User: Here are the sequences.
Target, a DUF6054 family protein from uncultured Gemmiger sp., possibly one domain of it: MSCTAIKMNRPSRQDFRELPVNILASFEGKTFAPELVYQELSDVNGVPVFLMVFEKFYLRNSSATAATVQILDSGTEQTATIIGTGGGSGVLNTNYGSHADLTAALAAALAKYGFTKVDV
Starting binder, a nanobody: QVQLVESGGGLVQAGGSLRLSCAASGNISKGGFWGWYRQTPGSQRELVATIFLGSRRVAGNTNYVDSVKGRFTISGDNAKNTVYLQMSSLKPEDTAVYYCNLIVAGYGGSEAYDYWGQGTQVTVSS

Co-folded model of the target and the binder:
């Protein structure tokens, strides 16, 4: 099983709760858009934490892949971690980076809202 | 531009049930991120439950604060721009003003709109 991880940051200047709506809106009208299949907003000792799981089905290899997005808000910075893992049952797939593709799409969506990549 | 109208609050005995409704008036063509919050005097608003409408997968789209899990159920009807909070096994500690919240993003995410209702009182007598 392979794993793709991307970390991104932005200053804490926007409503944290808007991000799931904004990320999904960035895929509106697109073919094979990822689907939000899980979300959780929690507060850990005054630190809001948002957890999302996205799933995308790849018709050409009859498989699904998933990516997890966690976002923390420290009060000064929001830090996003995007983790994609390989999965599914497609064996004739020449596009080996399907979870990397999903994580890149999620990173691009976050970049539209001011997130920038940092070293992992 | 969007107005949220809550209803269904009132007085109920401990162990009883209430169903709150929140309907959005105005155009919310994309669905959105809905929530119920509650507040007692002198305290900050507390998250109670959230639902993200606009997905076919409902089971992974809800979240609850621990104190209401198993007792409260949030649901929605995207076609009616309405969310519900079914409250069961009510306790005196659930007494609060309950507020509906809706967040919708503009196309391309340039501006998000954060709407609040005026609140509805829930009072649970012991």
């Amino acid at each position: 099983m392979s794993c793709t991880a991307i970390k991104m940051n932005r200053p804490s200047r926007q409503d944290f709760r808007e991000l799931p709506v904004n990320i999904l809106a960035s895929f509106e009208g697109k073919t094979f858009a990822p689907e939000l299949v899980y979300q959780e907003l929690s507060d850990v000792n005054g630190v809001p934490v948002f957890l999302m799981v996205f799933e995308k089905f790849y018709l050409r290899n009859s498989s699904a892949t998933a990516a997890t997005v966690q976002i923390l808000d420290s009060g000064t910075e929001q830090t996003a971690t995007i983790i994609g893992t390989g999965g599914g049952s497609g064996v004739l797939n020449t596009n080996y980076g399907s979870h990397a593709d999903l994580t890149a799409a999620l990173a691009a969506a976050l970049a539209k809202y001011g997130f920038t990549k940092v070293d992992v | 531009q969007v107005q949220l109208v809550e209803s269904g609050g009132g007085l109920v005995q401990a162990g009883g049930s209430l169903r709150l409704s929140c309907a959005a008036s105005g155009n919310i063509s994309k669905g959105g991120f809905w929530g119920w919050y509650r507040q007692t005097p002198g305290s900050q608003r507390e998250l109670v439950a959230t639902i993200f409408l606009g997905s076919r997968r409902v089971a992974g789209n809800t979240n609850y604060v621990d104190s209401v899990k198993g007792r409260f159920t949030i649901s929605g009807d995207n076609a009616k721009n309405t969310v519900y909070l079914q409250m069961s096994s009510l306790k005196p500690e659930d007494t609060a003003v309950y507020y509906c919240n809706l967040i919708v993003a503009g196309y391309g995410g340039s501006e998000a709109y954060d709407y609040w209702g005026q609140g509805t009182q829930v009072t649970v007598s012991s």
Where is the site?

Expert: It spans target helix residues R17, E18, P20, V21, N22, L24, A25 and Y113, loop residue E28, and strand residues E35 to L41 and F50. Numbering runs sequentially along each chain, not by an antibody scheme. All structures and outcomes here are model predictions, untested by experiment.

User: The starting binder has no reliable pose, so its contacts are unknown. Is the CDR3 variant D114T a stronger binder?

Expert: No, it's predicted to be weaker. It also lacks a pose, so contacts can't explain why.

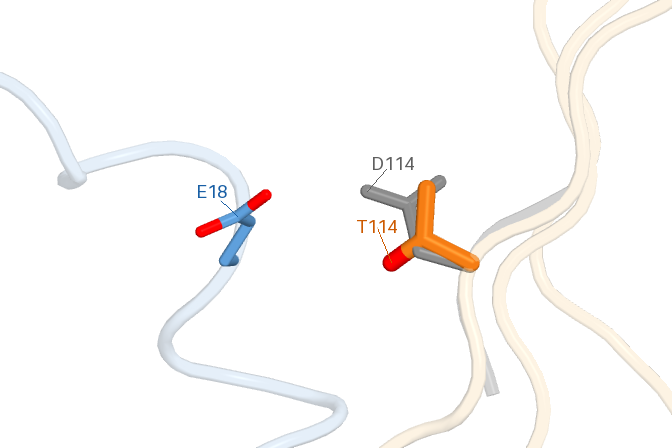
D114T near target E18, old binder overlaid on the new pose, with old side chains gray, new ones orange and target residues blue. In every panel, a dashed line is a polar contact in that particular model; some don't hold up in repeat predictions, and the text doesn't count them.

User: Do G31I in CDR1 and E111D in CDR3 favour binding or disfavour it?

Expert: They favour it in the predictions, and this becomes the working design. A pose emerges, with I31 against target L24 and D111 grazing target N22 and Y113. Added hydrophobic contact may help, though neither substitution is isolated.

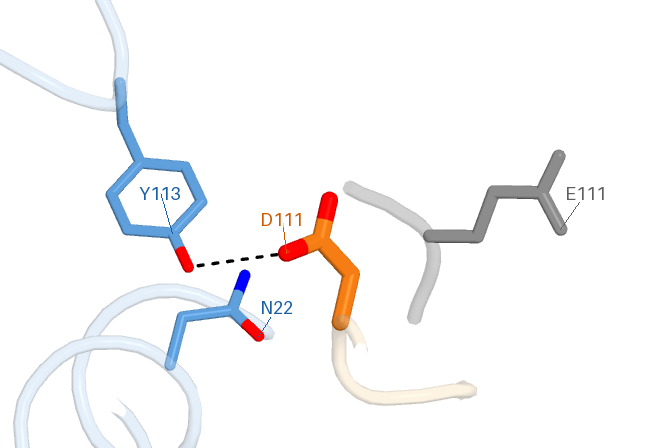
E111D with target N22 and Y113.

User: In CDR2, F52 rests on target L24, L36 and Q39, and R57 forms salt bridges with target E35 and E55. Is binding lower or higher after F52L and R57P?

Expert: Neither; predicted binding is essentially the same, so the working design stays. L52 keeps target L24 and Q39, P57 has no lasting contact, and binder F33 shifts from target Q39 to L41. Those salt bridges seem dispensable.

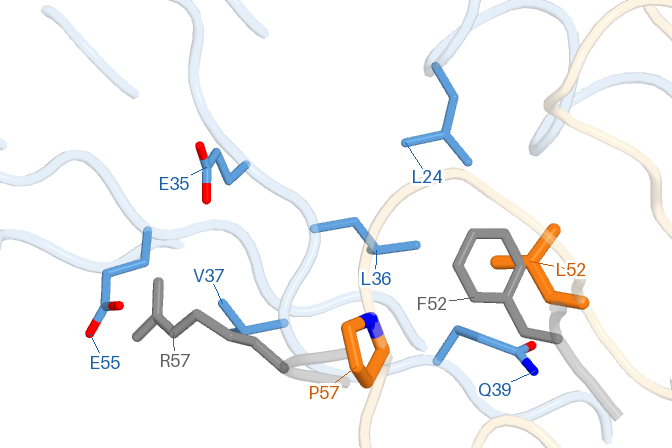
F52L and R57P with target L24, E35, L36, Q39 and E55.

User: Binder V58 brushes target V37, and I103 lies against target R17, E18 and V21. Is the V58F, I103D variant stronger?

Expert: No, it's predicted to be far weaker, with no reliable pose. Aspartate beside target V21 and acidic E18 is plausibly costly, though the bulkier F58 could contribute.

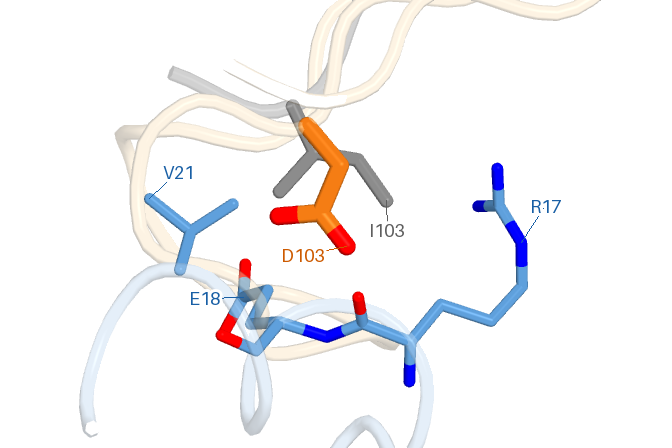
I103D, overlaid on the earlier pose, with target R17, E18 and V21.

User: Binder F33 contacts target Q39, and A59 skims target V37 and Y38. Do F33N and A59V favour binding?

Expert: They seem neutral in the model. N33 only grazes target V21, and V59 target V37, so this design apparently manages without a ring at 33.

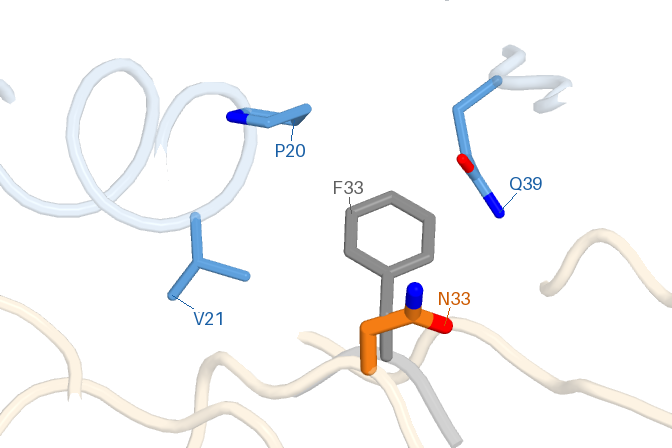
F33N with target P20, V21 and Q39.

User: Binder F52 sits on target L24, L36 and Q39, while S55 lightly touches target E35 and L36. Where does binding go after F52Y and S55M?

Expert: Lower, by prediction, and the pose becomes uncertain. Tyrosine's hydroxyl may suit this largely hydrophobic patch poorly, or methionine may crowd the strand.

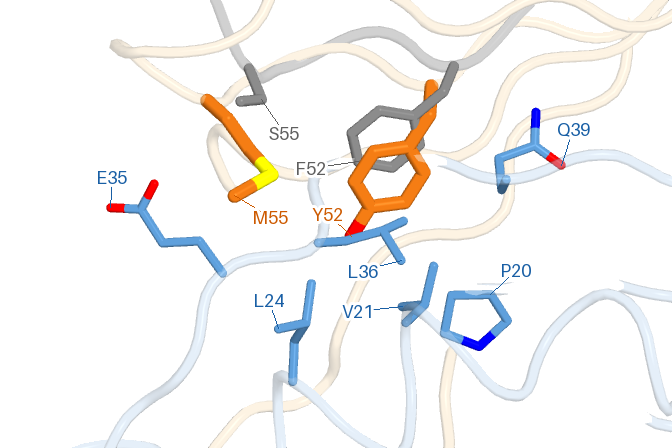
F52Y and S55M with target L24, E35, L36 and Q39.

User: Binder F33 meets target Q39; A112 sits against target E18 and V21, its backbone hydrogen-bonding to N22. Is the F33I, A112V variant stronger?

Expert: No, it's expected to bind about as well. I33 lies on target P20 and V21, and V112 on target E18, V21 and N22 without the hydrogen bond. Gains and losses may cancel.

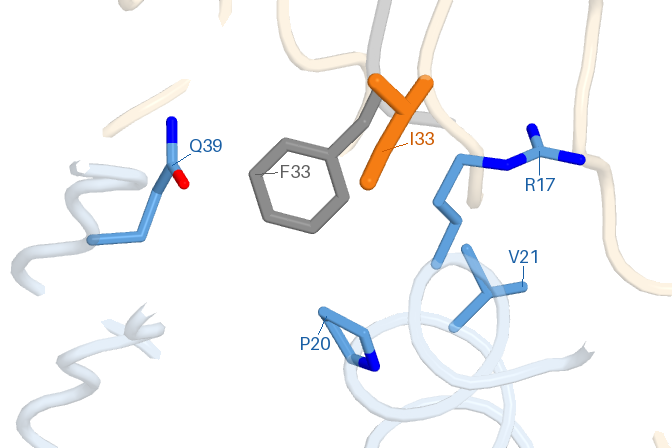
F33I with target P20, V21 and Q39.

User: Binder V58 and A59 both skim target V37, with A59 also near Y38. Do V58L and A59P favour binding or disfavour it?

Expert: Neither, the model suggests. L58 presses on target V37 while P59 loses contact, and binder F33 and N61 gain contacts with target L41 and Q39 respectively. Extra contact along this strand evidently needn't help.

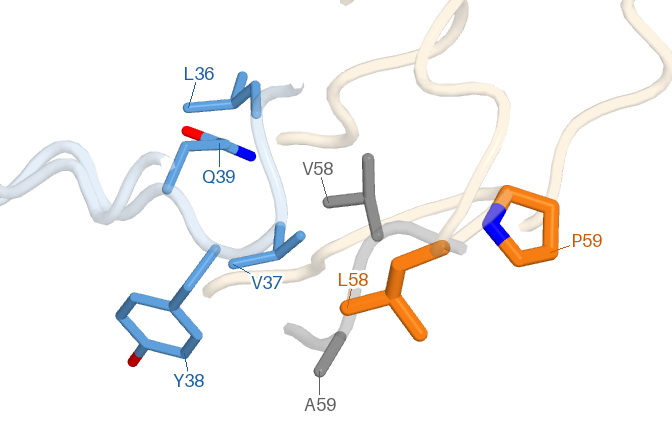
V58L and A59P with target V37, Y38 and Q39.

User: Binder R57 pairs with target E35 and E55, and N101 hydrogen-bonds to target R17. Is binding lower or higher after R57L and N101I?

Expert: Far lower in the prediction, with no dependable pose. Since proline was tolerated at 57, suspicion falls on placing hydrophobic isoleucine beside charged target R17.

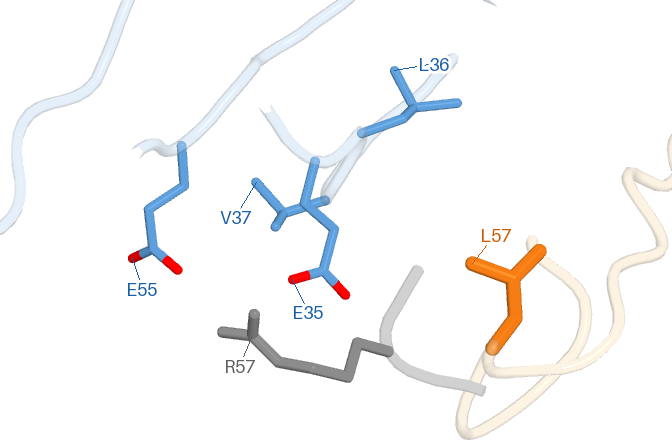
R57L, overlaid on the earlier pose, with target E35 and E55.

User: Binder I103 covers target R17, E18 and V21. Is I103L alone a stronger binder?

Expert: No, it's predicted to be weaker. Leucine keeps target R17 and E18 but loses V21, suggesting that isoleucine's shape matters as well as its hydrophobicity.

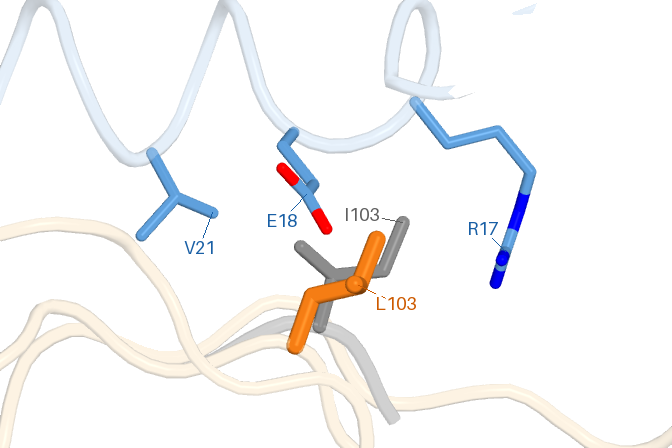
I103L with target R17, E18 and V21.

User: Binder G32 grazes target V21, and A112 adjoins target E18, V21 and N22. Do G32T and A112I favour binding?

Expert: They strongly disfavour it in the model, and no pose holds. Valine fitted at 112, but isoleucine may be too large, or CDR1 may need glycine's flexibility.

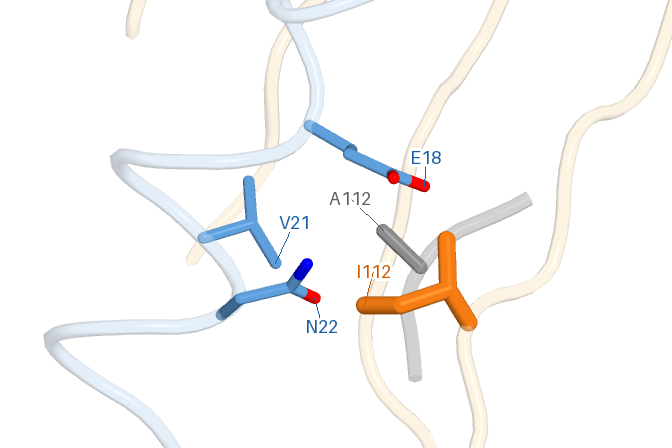
A112I with target E18, V21 and N22.

User: Back at binder I103, against target R17, E18 and V21, is binding lower or higher after I103E?

Expert: Predicted binding is far lower, without a reliable pose. This substitution stands alone, supporting the inference that an acid fits badly beside target V21 and E18, despite nearby R17.

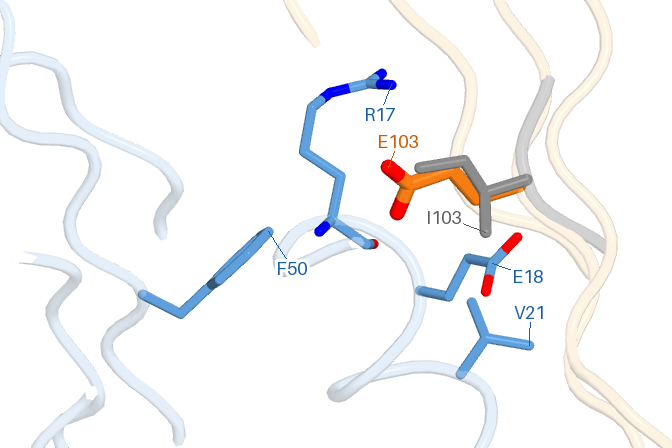
I103E, overlaid on the earlier pose, with target R17, E18 and V21.

User: The binder's own Y113 makes no lasting target contact. Is the Y113R variant stronger?

Expert: Yes, it's predicted to be stronger, and joins the working design. R113 makes no lasting contact either. Binder F33 moves from target Q39 to L41, but that also happened in a neutral candidate, so contacts don't explain the gain.

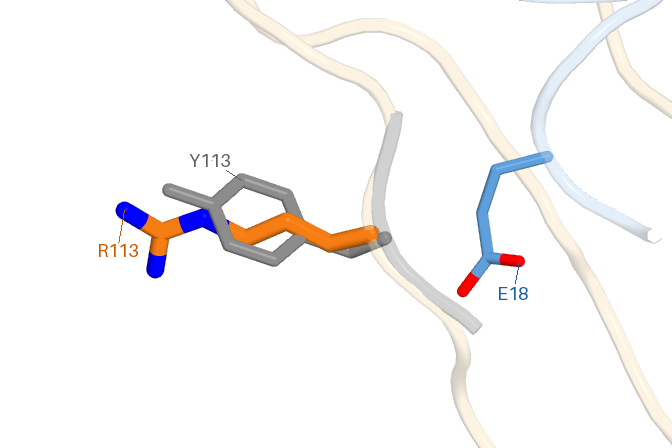
Y113R with target E18.

User: Binder S55 now hydrogen-bonds to the backbone of target L36, and A105 brushes target V21 and A25. Do S55T and A105R favour binding or disfavour it?

Expert: They strongly favour predicted binding, and both enter the working design. T55 merely grazes target L24, while R105 lies against target A25. Binder T50 gains a hydrogen bond to target Q39, and F52 reaches target F50, so the whole interface may seat better.

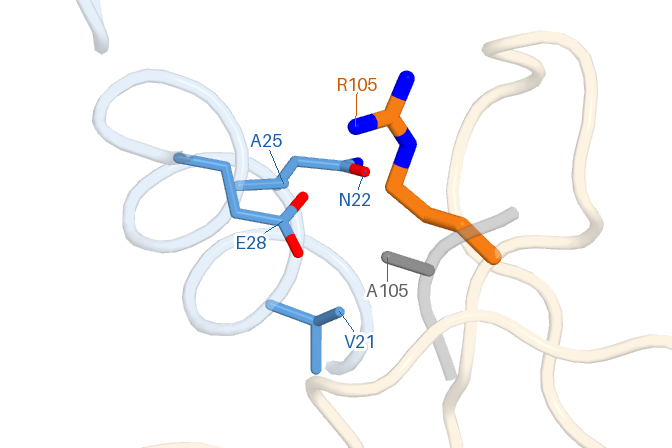
A105R with target V21, N22, A25 and E28.

User: Binder F52 now contacts target P20, V21, L24, L36, Q39 and F50, and N101 bonds to target R17. Where does binding go after F52Y and N101T?

Expert: Far lower, the model predicts. Y52 retains only target L24, L36 and Q39, and T101 loses the hydrogen bond. Binder F33 swings from target L41 to the helix, and I31 loses target L24 and E28. The hydroxyl may disrupt this cluster, though it isn't isolated.

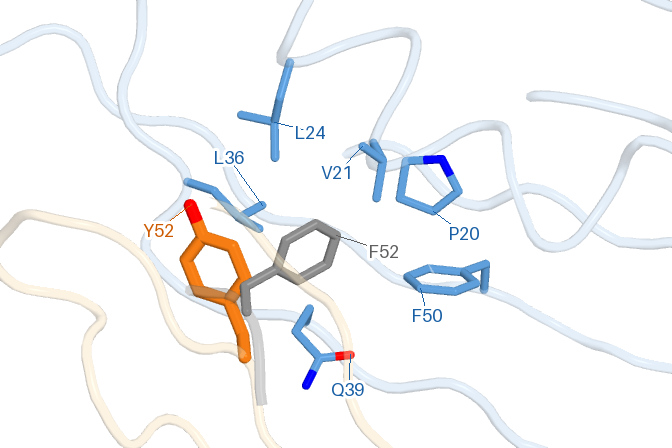
F52Y with target P20, V21, L24, L36, Q39 and F50.

User: Binder R105 rests on target A25, and D111 contacts target N22 and hydrogen-bonds to target Y113. Is the R105A, D111N variant stronger?

Expert: No, it's predicted to be far weaker. Both new residues make only glancing contact. Binder T50 loses its bond to target Q39, and F52 loses target V21 and F50. With T55 still present, this hints that R105 supports the better seating, although D111N could share responsibility.

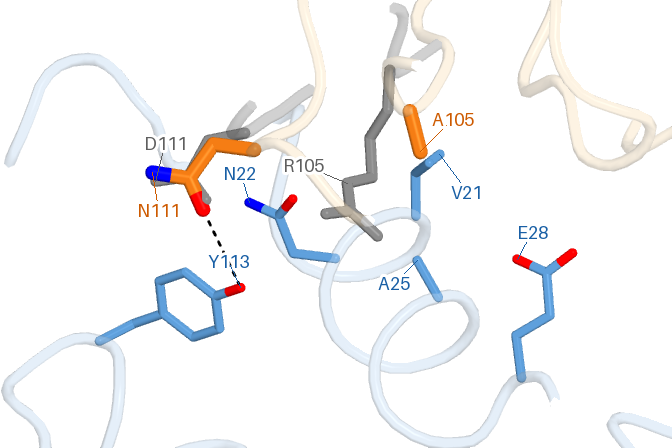
R105A and D111N with target V21, N22, A25 and Y113.

User: Binder F52 spans helix and strands, and D114 forms a salt bridge with target R17, close to acidic E18. Do F52L and D114S favour binding?

Expert: They disfavour it in the prediction. L52 keeps only target L24 and Q39, and S114 loses the salt bridge. Binder T50 and G60 lose their bonds to target Q39, and I31 leaves target E28. Leucine was tolerated earlier and D114T hurt alone, so losing aspartate may matter more.

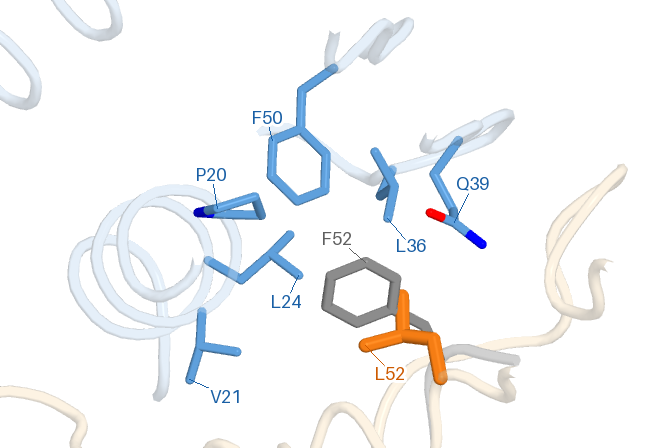
F52L with target P20, V21, L24, L36, Q39 and F50.

User: Binder R56 forms a salt bridge with target E35, and N101 bonds to target R17. Is binding lower or higher after R56M and N101S?

Expert: Neither; it's computed to be essentially the same, so the working design stays. M56 loses contact and S101 just grazes target R17. Neither interaction seems essential, so the earlier losses involving 101 may reflect branched side chains or the accompanying substitutions.

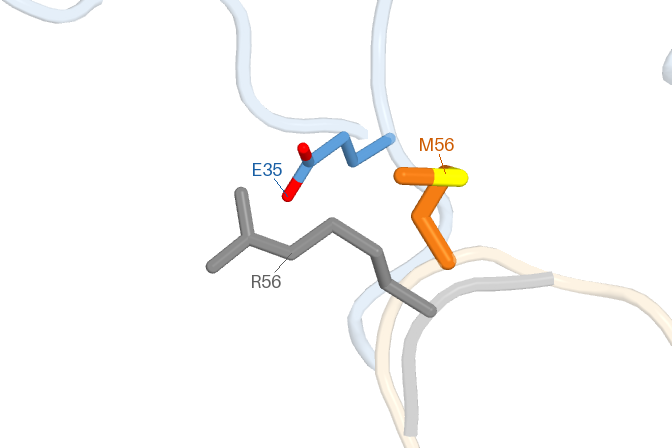
R56M with target E35.

User: Which design is best overall?

Expert: The one carrying G31I, S55T, A105R, E111D and Y113R, with a confidently modelled interface and far better predicted binding than the start.
Its sequence: QVQLVESGGGLVQAGGSLRLSCAASGNISKIGFWGWYRQTPGSQRELVATIFLGTRRVAGNTNYVDSVKGRFTISGDNAKNTVYLQMSSLKPEDTAVYYCNLIVRGYGGSDARDYWGQGTQVTVSS

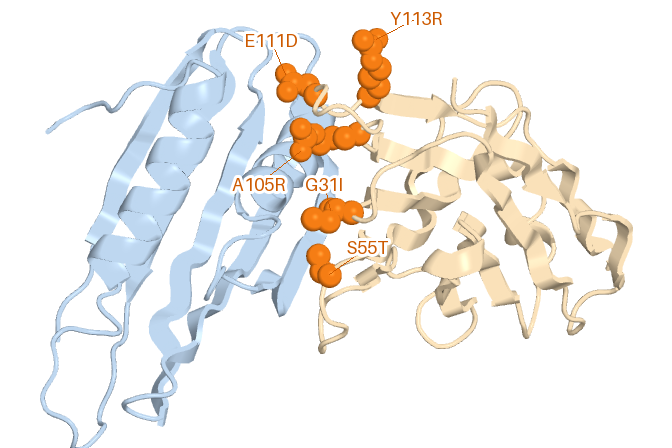
The final complex, target pale blue and binder pale orange, with side chains that differ from the start as orange spheres.

User: What does this target want from a binder?

Expert: The predictions favour hydrophobic cover for its helix: isoleucine at binder 103 on target V21, phenylalanine at 52 between helix and strands, and isoleucine at 31 on target L24. Around these, they favour arginine at binder 105 against target A25, aspartate at 111 by target Y113, aspartate at 114 by target R17, and arginine at 113 for unclear reasons. Binder T50, G60, N61 and N63 hydrogen-bond to target Q39, and binder Y37 to target R17, though none of these is varied.

Binder 33 and 56 to 59 tolerate some substitutions, and the salt bridges to target E35 appear optional. The clearest things to avoid are an acid or leucine at binder 103 and threonine at 114. On evidence from paired substitutions only, the predictions also discourage tyrosine at 52, branched residues at 101, threonine at 32 and isoleucine at 112.